Biochemist: The target is a DUF1653 domain-containing protein from Microbacterium: MGLPSGAQGGSHRRREDNMDRVIDPRFESRQVTDDEWLIVDHRYGPNDLRGTVACVYRVEDGVVDVVWLRDLPLAGCYQTVFDVLEDIRRFYVHEEHKHLHAV

The starting binder is this nanobody: EVQLVESGGGLVRAGGSLRLSCAASLRSSGYRIFAAGWFRQDPGKEREFVAAIFLSTDDTSYPDSVKGRFTISKDNARNAVYLQMNNLKPEDTAVYYCAVIIVDRRRRRAKFYWGQGTQVTVSS

The predicted pose of the binder on its target:
């Protein structure tokens, strides 16, 4: 999460704000530079490089390219890093409920 | 194809220093190191993160157990990563492994590589 970490700023928000924090505990984008992100899988430790899913790069006009470490059948280009995360989450939800995971 | 070679391990007394090196043999000019790290492992235990560095920013990361004593660095021209270990303690005794993420942006592929490991032994 690249948001300002002021999430503990005493907001009058409902529990839904806390649930948003809980919604995606497994996968996170971590910004490395202005133009580069690492997608990490938290089933490994926070700095364990073994948890790396992809390296994501900004190209012109905000579009991002994805360089996959994991061999996932997903796209190589997205509008935002958030879209990359959503597609990864969607894929793994299907793997958990479904038979594509069975090899 | 990528090969990693670690060196610099050995036996040292508590309070001493060692410098580990990890040289990557990159067979393709399109490959580059995106991130590198050092891990260590005692027999029968899981590998433990020790240090990481990102190629683009020189940002580094360390667990509390080694912070202030260990320093990771890189030499981009040589495709090499180093771990300077100071004020060594017996608890630092382990096999140390270099790890790198290699990126080929042209093919949109990345791969994780481990070194073979180098023993570090710290005696009282």

Structural biologist: All the structures and outcomes here are computed predictions about the interface, not measurements.

Biochemist: Numbering each chain sequentially, what would you expect from Arg105→Leu/Phe112→Leu in the binder's CDR3?

Structural biologist: Arg105 lies against target Tyr57 and forms a salt bridge with Asp65, while Phe112 rests on target Leu49 and Arg50. Expect roughly unchanged binding, so the starting design remains the current lead. Leu112 keeps both partners, but Leu105 has no stable contact. Opposing effects may be cancelling.

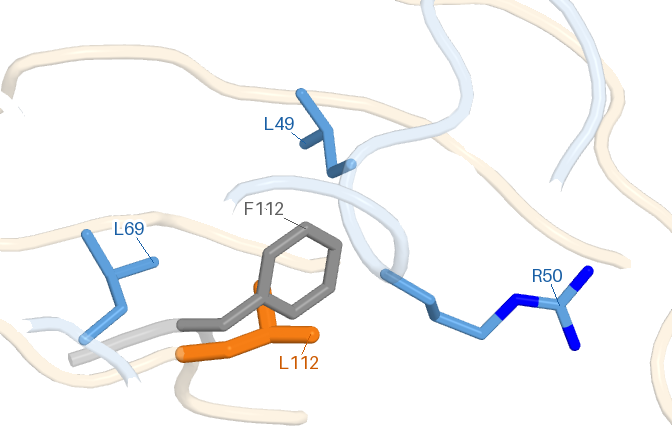
Phe112→Leu by target Leu49, Arg50 and Leu69, with the old side chain gray, the new one orange and target residues blue. Only one of the repeated predictions is pictured each time, with dashes for its possible hydrogen bonds; the text goes by what most predictions agree on, which may be fewer bonds.

Biochemist: Is Phe34→Val/Ala110→Leu worth making?

Structural biologist: Phe34 in CDR1 covers target Leu38, Cys55 and Tyr57. Ala110 in CDR3 touches target Leu69 and shares a backbone hydrogen bond with Trp68. Probably, yes: a gain in binding is predicted, and this becomes the current lead. Val34 gives up target Tyr57. Leu110 loses the hydrogen bond but spreads across target Ala54, Cys55, Val67, Trp68 and Leu69. Covering that largely nonpolar strand surface may help, though neither edit is isolated.

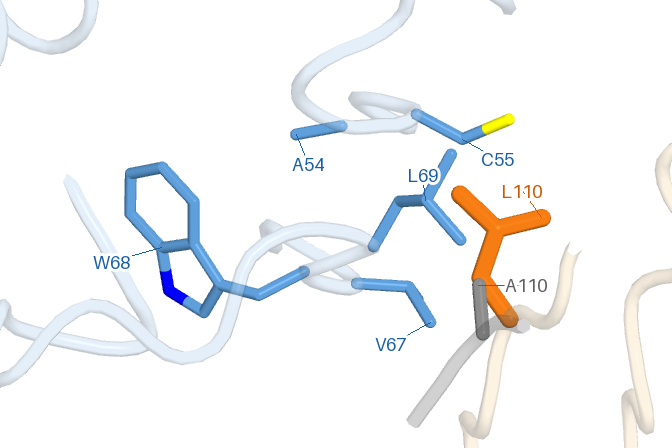
Ala110→Leu with target Ala54, Cys55, Val67, Trp68 and Leu69.

Biochemist: If I introduce Phe54→Tyr/Ser56→Lys/Ile101→Ala, does binding go down?

Structural biologist: In CDR2, Phe54 meets target Leu38 and Leu49, and Ser56 grazes target Val32, Thr33 and Glu36. Ile101 in CDR3 sits on target Thr52. Yes, predicted binding drops sharply. The variant cannot be placed reliably on the target, so no contacts show which edit is responsible.

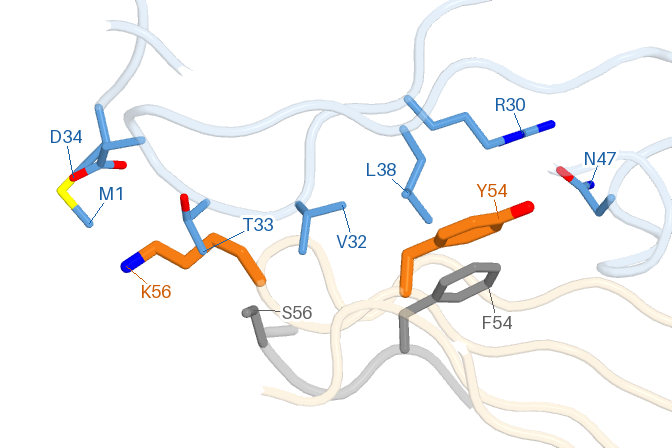
Phe54→Tyr/Ser56→Lys near target Val32, Thr33, Leu38 and Asn47.

Biochemist: Is Val34→Thr/Ile101→Ala/Phe112→Tyr a poorer binder than the current lead?

Structural biologist: Val34 contacts target Leu38 and Cys55, Ile101 target Thr52, and Phe112 target Leu49, Arg50 and Leu69. Yes, it is predicted to be much poorer, with an uncertain docking position. Adding hydroxyls while trimming an isoleucine may undermine nonpolar packing.

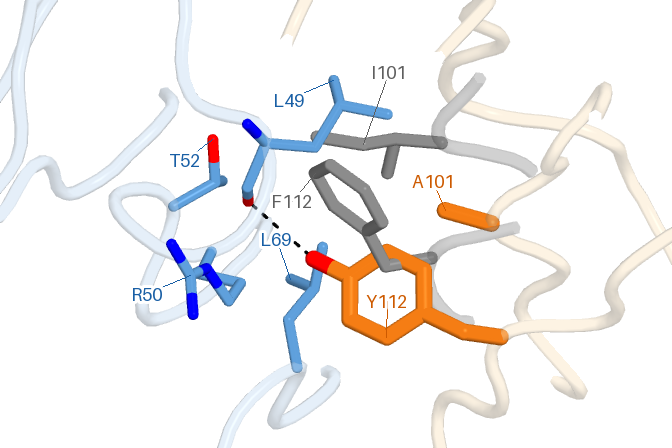
Ile101→Ala/Phe112→Tyr with target Leu49, Arg50, Thr52 and Leu69.

Biochemist: Is Arg109→Met/Leu110→Tyr/Phe112→Ala an improvement or a regression?

Structural biologist: Arg109 only brushes target Val67, whereas Leu110 covers the target patch around Cys55 and Val67, and Phe112 the one around Leu49. The prediction is a large regression, with no dependable binding mode. Tyrosine might crowd one patch while alanine uncovers the other.

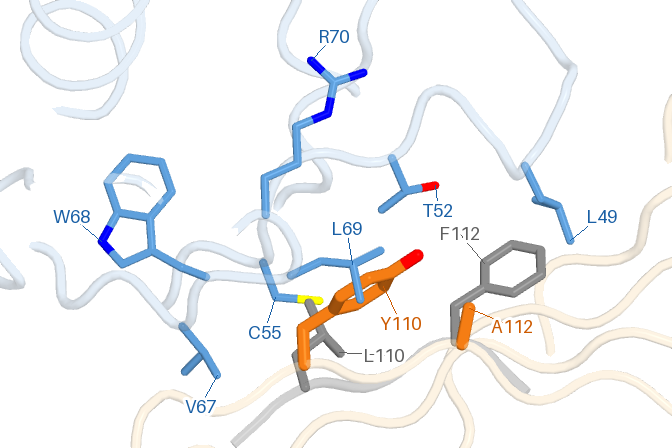
Leu110→Tyr/Phe112→Ala, laid onto the earlier design's pose, near target Leu49, Cys55, Val67 and Leu69.

Biochemist: What would you expect from Arg32→His alone?

Structural biologist: This CDR1 arginine forms a salt bridge with target Glu36 and a hydrogen bond with Tyr57. Expect much weaker binding. His32 makes no lasting contact, probably because histidine is shorter and mostly uncharged, a poor substitute for an arginine reaching to a carboxylate.

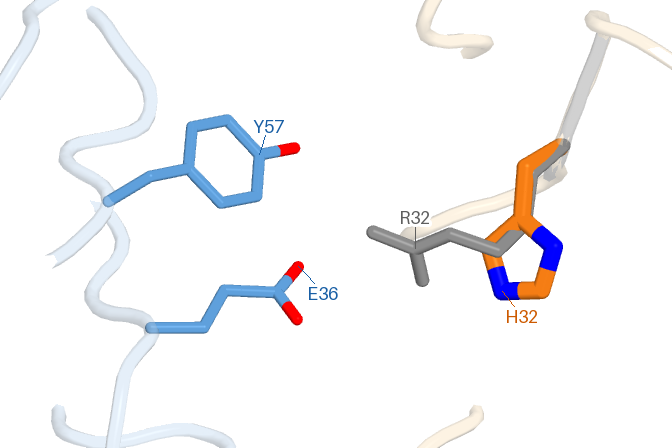
Arg32→His with target Glu36 and Tyr57.

Biochemist: I'm thinking about Phe112→Glu. Worth it?

Structural biologist: The ring lies against target Leu49, Arg50 and Leu69. Probably not, as binding is predicted to fall steeply. Glu112 only skims Leu69 and forms no salt bridge with Arg50. That spot seems to need nonpolar packing despite the nearby positive charge.

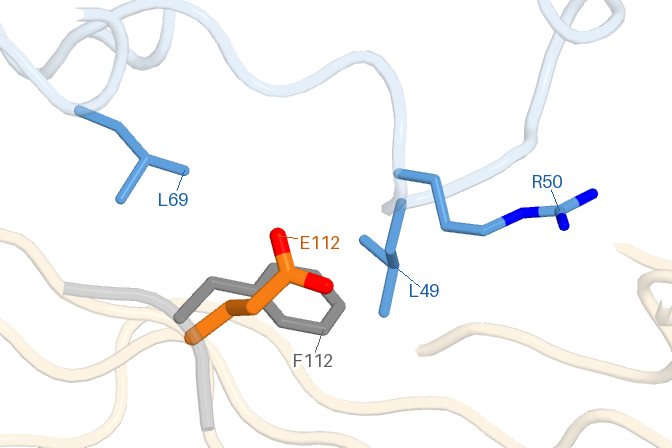
Phe112→Glu beside target Leu49, Arg50 and Leu69.

Biochemist: Does binding go down with Leu110→Ile?

Structural biologist: Leu110 spans target Ala54, Cys55, Val67, Trp68 and Leu69. Yes, modelled binding drops. Ile110 loses Ala54 and Trp68, and binder Val34 loses target Cys55. The isomers are similarly hydrophobic, so branching nearer the backbone probably fits less well.

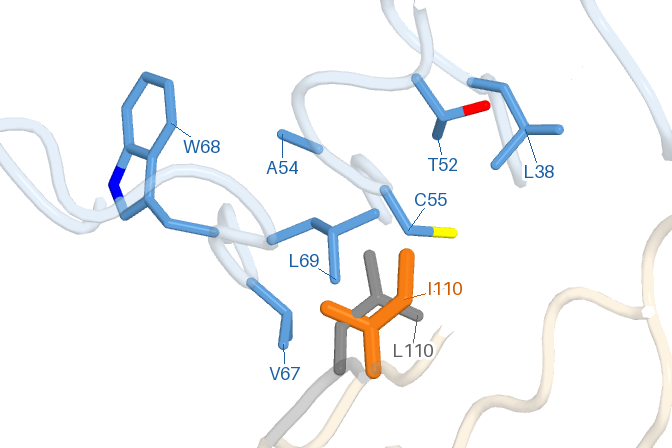
Leu110→Ile among target Ala54, Cys55, Val67, Trp68 and Leu69.

Biochemist: Does Arg32→Ile/Val34→Asn/Ala36→Met, all in CDR1, make a poorer binder?

Structural biologist: Arg32 engages target Glu36 and Tyr57, Val34 meets target Leu38 and Cys55, and Ala36 scarcely reaches target Leu49. Yes, a far poorer one is predicted. Ile32 has no stable partner, Asn34 only grazes target Glu36, Cys55 and Tyr57, and Met36 stays marginal. Losing the arginine could be enough, judging by the histidine variant.

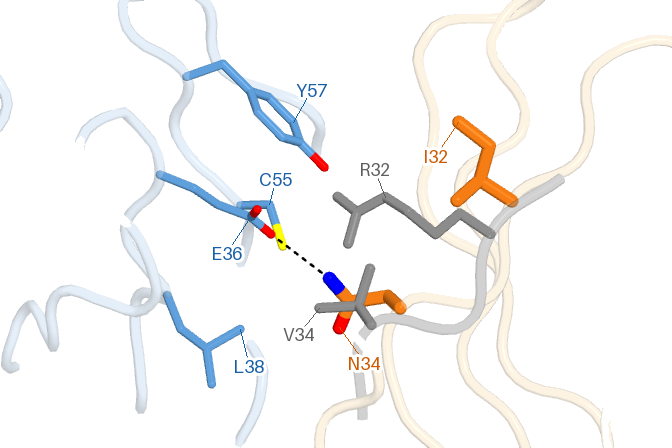
Arg32→Ile/Val34→Asn with target Glu36, Leu38, Cys55 and Tyr57.

Biochemist: And Ala99→Ser, improvement or regression?

Structural biologist: Ala99 in CDR3 makes only glancing contact with target Leu49. It is a large predicted regression. Ser99 touches that leucine just as lightly, so the contacts don't explain the result.

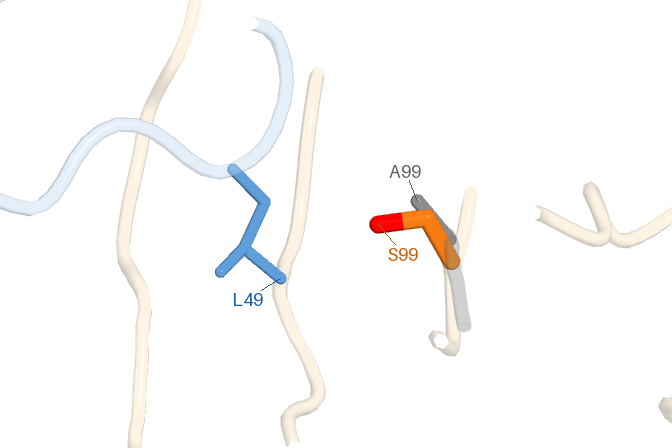
Ala99→Ser beside target Leu49.

Biochemist: What should I expect from Arg32→Asn/Ser56→Phe?

Structural biologist: Arg32 holds target Glu36 and Tyr57, and Ser56 sits at the fringe of target Val32, Thr33 and Glu36. Expect much weaker binding. No trustworthy arrangement of the complex emerges. The missing arginine is again a plausible cause, though the bulky phenylalanine may contribute.

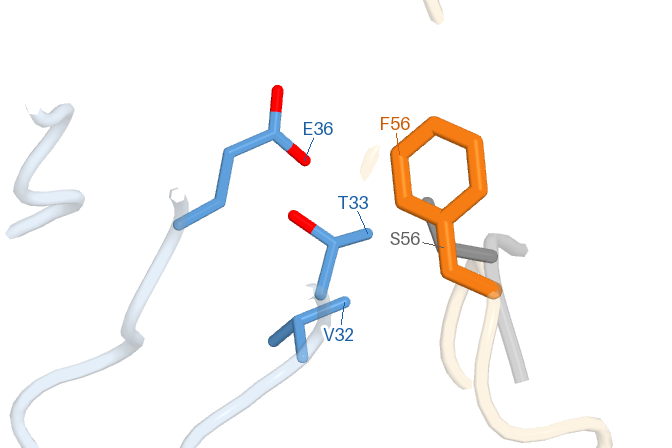
Ser56→Phe near target Val32, Thr33 and Glu36.

Biochemist: Would Phe54→Val/Ser61→Tyr/Leu110→Tyr be worthwhile?

Structural biologist: Phe54 rests on target Leu38 and Leu49, Ser61 in CDR2 hydrogen-bonds to target Asn47, and Leu110 covers the patch around target Val67. Probably not: a steep fall in binding is predicted, and the binder's placement is unresolved. Both variants carrying Tyr110 fare badly, but neither isolates it.

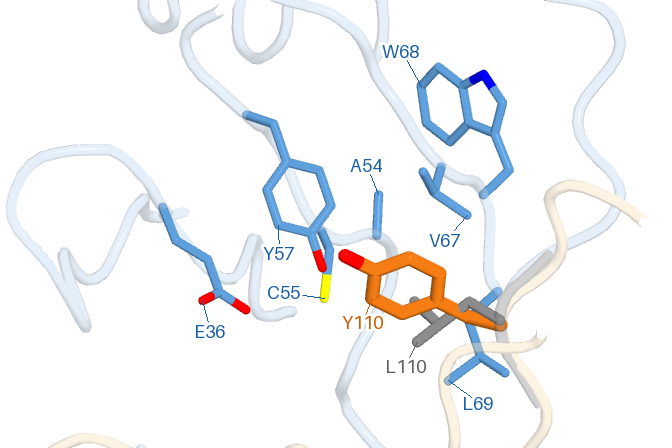
Leu110→Tyr, laid onto the earlier design's pose, near target Cys55, Tyr57, Val67 and Trp68.

Biochemist: If I introduce Arg108→Gly, does binding fall?

Structural biologist: Arg108 in CDR3 forms a salt bridge with target Asp65. Yes, it is predicted to drop. Gly108 merely brushes target Val67. Losing the positive charge probably hurts, and glycine may also loosen the loop.

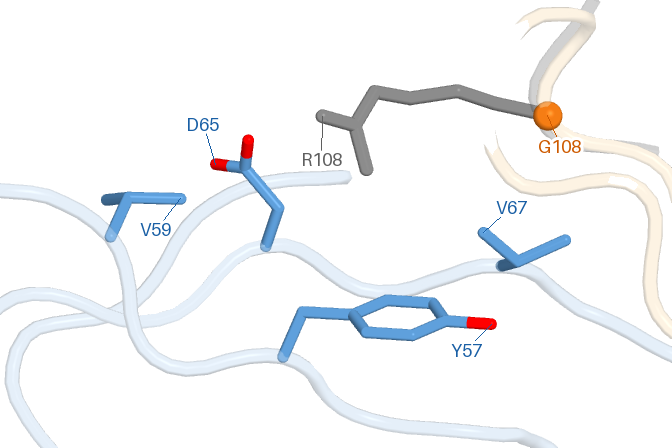
Arg108→Gly with target Tyr57, Val59, Asp65 and Val67.

Biochemist: Is the variant with Phe112→Leu alone a poorer binder?

Structural biologist: Phe112 still contacts target Leu49, Arg50 and Leu69. No, it is predicted to bind better, and it becomes the current lead. Leu112 leans on target Arg50, while binder Ile101 picks up target Leu49. A smaller hydrophobic side chain may let its neighbours settle around that helical segment.

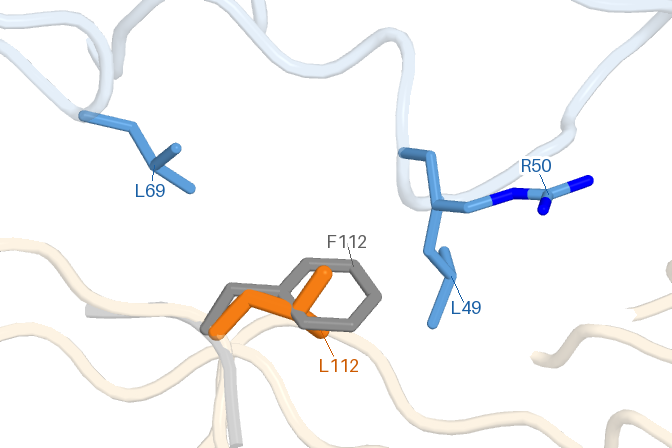
Phe112→Leu with target Leu49, Arg50 and Leu69.

Biochemist: Is Ala36→Gly/Ser61→Arg/Leu110→Ile an improvement on that, or a regression?

Structural biologist: Ala36 grazes target Leu49, Ser61 hydrogen-bonds to target Asn47, and Leu110 lies across the target's strands. The computed outcome is a large regression. Gly36 stays marginal, and Ile110 loses target Ala54. Arg61 keeps the hydrogen bond but comes close to target Arg30, so repulsion may add to the cost already seen for Ile110.

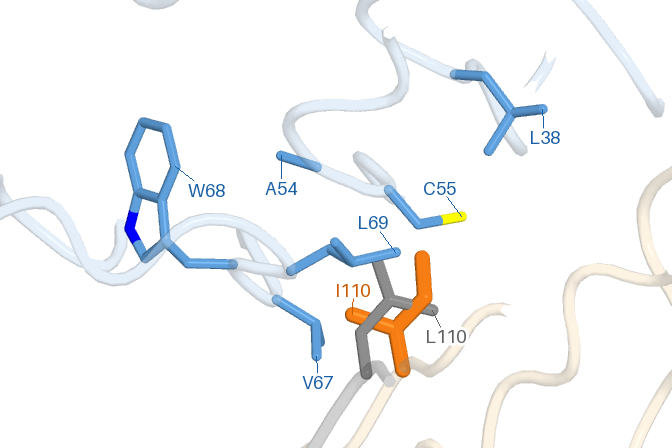
Leu110→Ile near target Leu38, Ala54, Cys55, Val67, Trp68 and Leu69.

Biochemist: What would you expect with Arg108→Lys?

Structural biologist: In the current lead, Arg108 pairs with target Asp65 and hydrogen-bonds to the target backbone at Val66 and Gly76. Expect roughly unchanged binding, so arginine stays. Lys108 only skims Val66, Val67 and Gly76, which suggests that a long, positive side chain matters more than those particular bonds.

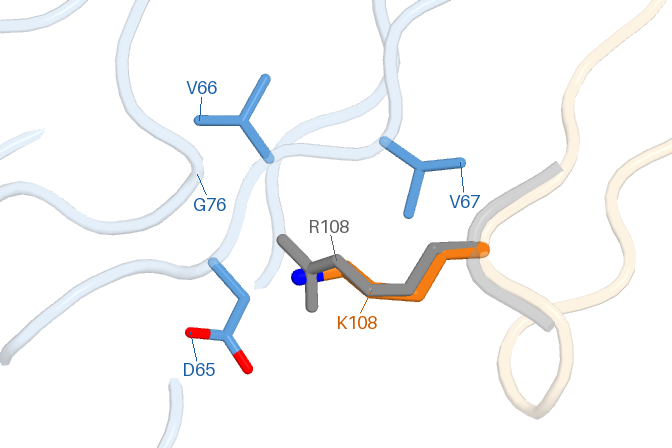
Arg108→Lys with target Asp65, Val66, Val67 and Gly76.

Biochemist: Is Arg108→Thr worth it?

Structural biologist: The same salt bridge and backbone bonds are at stake. Probably not, since predicted binding falls a long way. Thr108 hardly reaches target Val67, and binder Arg107 replaces Arg105 against target Tyr57. Like glycine, threonine lacks both length and charge, which may be why it cannot match lysine.

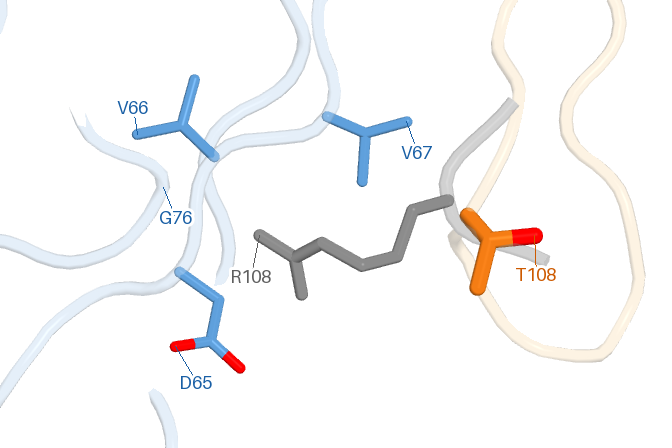
Arg108→Thr beside target Asp65, Val66, Val67 and Gly76.

Biochemist: Does binding go down with Ala36→Trp/Arg108→Lys/Leu110→Ala?

Structural biologist: Ala36 is just within reach of target Leu49, Arg108 holds target Asp65, Val66 and Gly76, and Leu110 covers target Ala54, Cys55 and Val67 through Leu69. No, predicted binding goes up, making this the current lead. Trp36 still only grazes target Leu49, Lys108 bonds to the backbone of target Gly76, and Ala110 retains target Leu69. Binder Val34 shifts from target Cys55 to Leu38, and binder Val103 takes up Cys55. The loops may be repacking, but the contacts don't clearly explain the gain, and no single edit can be credited.

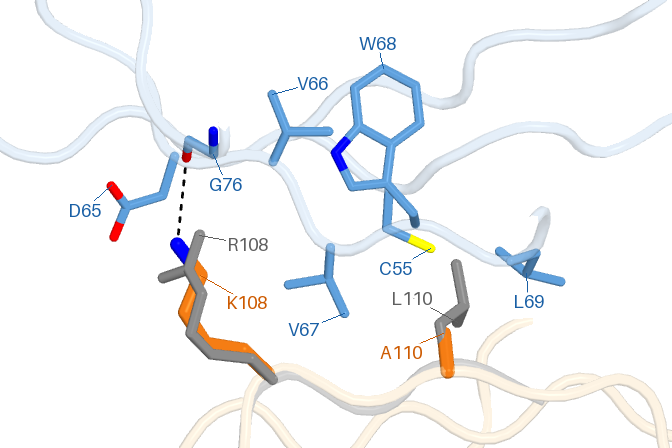
Arg108→Lys/Leu110→Ala near target Cys55, Asp65, Val67, Leu69 and Gly76.

Biochemist: Is Ser56→Lys/Ser61→Ala/Ile101→Val a poorer binder than the current lead?

Structural biologist: Ser56 now touches target Val32, Ser61 hydrogen-bonds to target Asn47, and Ile101 meets target Leu49, Thr52 and Leu69. No, it is predicted to be equivalent, and the current lead stands. Lys56 lies on target Thr33, Ala61 touches target Asn47 without the bond, and Val101 keeps both target leucines. That hydrogen bond appears dispensable in this combination.

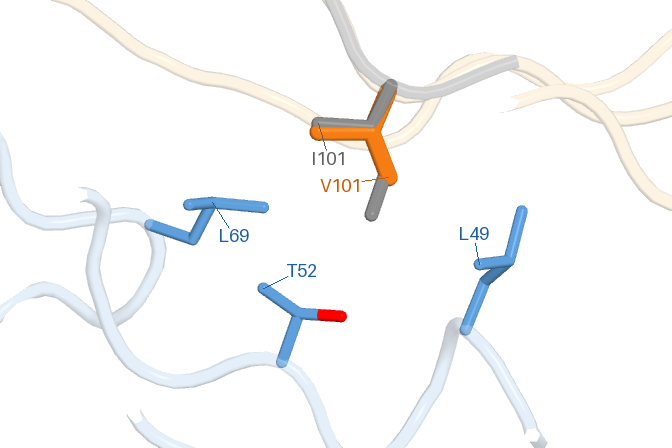
Ile101→Val with target Leu49, Thr52 and Leu69.

Biochemist: Which design is best overall?

Structural biologist: The one carrying Phe34→Val/Ala36→Trp/Arg108→Lys/Phe112→Leu, with position 110 back at alanine. Its interface is modelled with confidence, and it is predicted to bind far better than the start: EVQLVESGGGLVRAGGSLRLSCAASLRSSGYRIVAWGWFRQDPGKEREFVAAIFLSTDDTSYPDSVKGRFTISKDNARNAVYLQMNNLKPEDTAVYYCAVIIVDRRRKRAKLYWGQGTQVTVSS

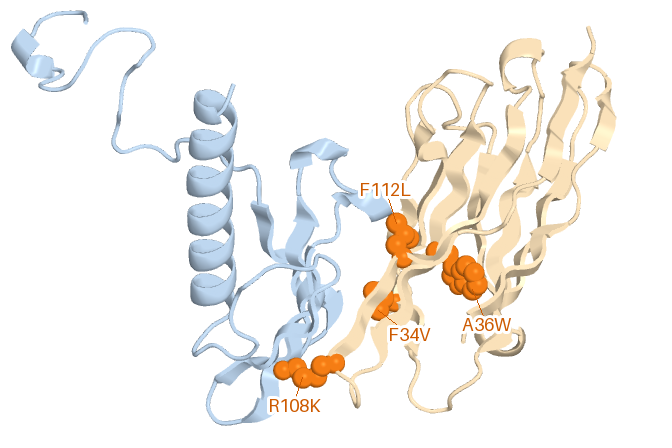
The final complex, target pale blue and binder pale orange, with side chains that differ from the start as orange spheres.

Biochemist: So what does this target want from a binder?

Structural biologist: The predictions favor nonpolar cover for target Leu38, Leu49 and Leu69, supplied by binder Val34, Ala35, Phe54, Ile101, Ala110 and Leu112, with binder Val103 on target Cys55 and Tyr57. Framework Phe39, Phe49 and Trp114, never varied, line the target from Asn47 to Arg50. On the binder, leucine is preferred to phenylalanine at 112, and arginine or lysine suits 108, near target Asp65. Position 110 takes leucine or alanine depending on the accompanying edits, and 61 tolerates serine or alanine.

They also favor keeping binder Ala99 and Arg32. Every variant replacing either fares much worse, although neither is among the final design's firm contacts. They argue against glutamate at 112, isoleucine at 110 and short, neutral residues at 108, and, less certainly because other edits come along, against tyrosine at 110, alanine at 101 and bulky residues at 61.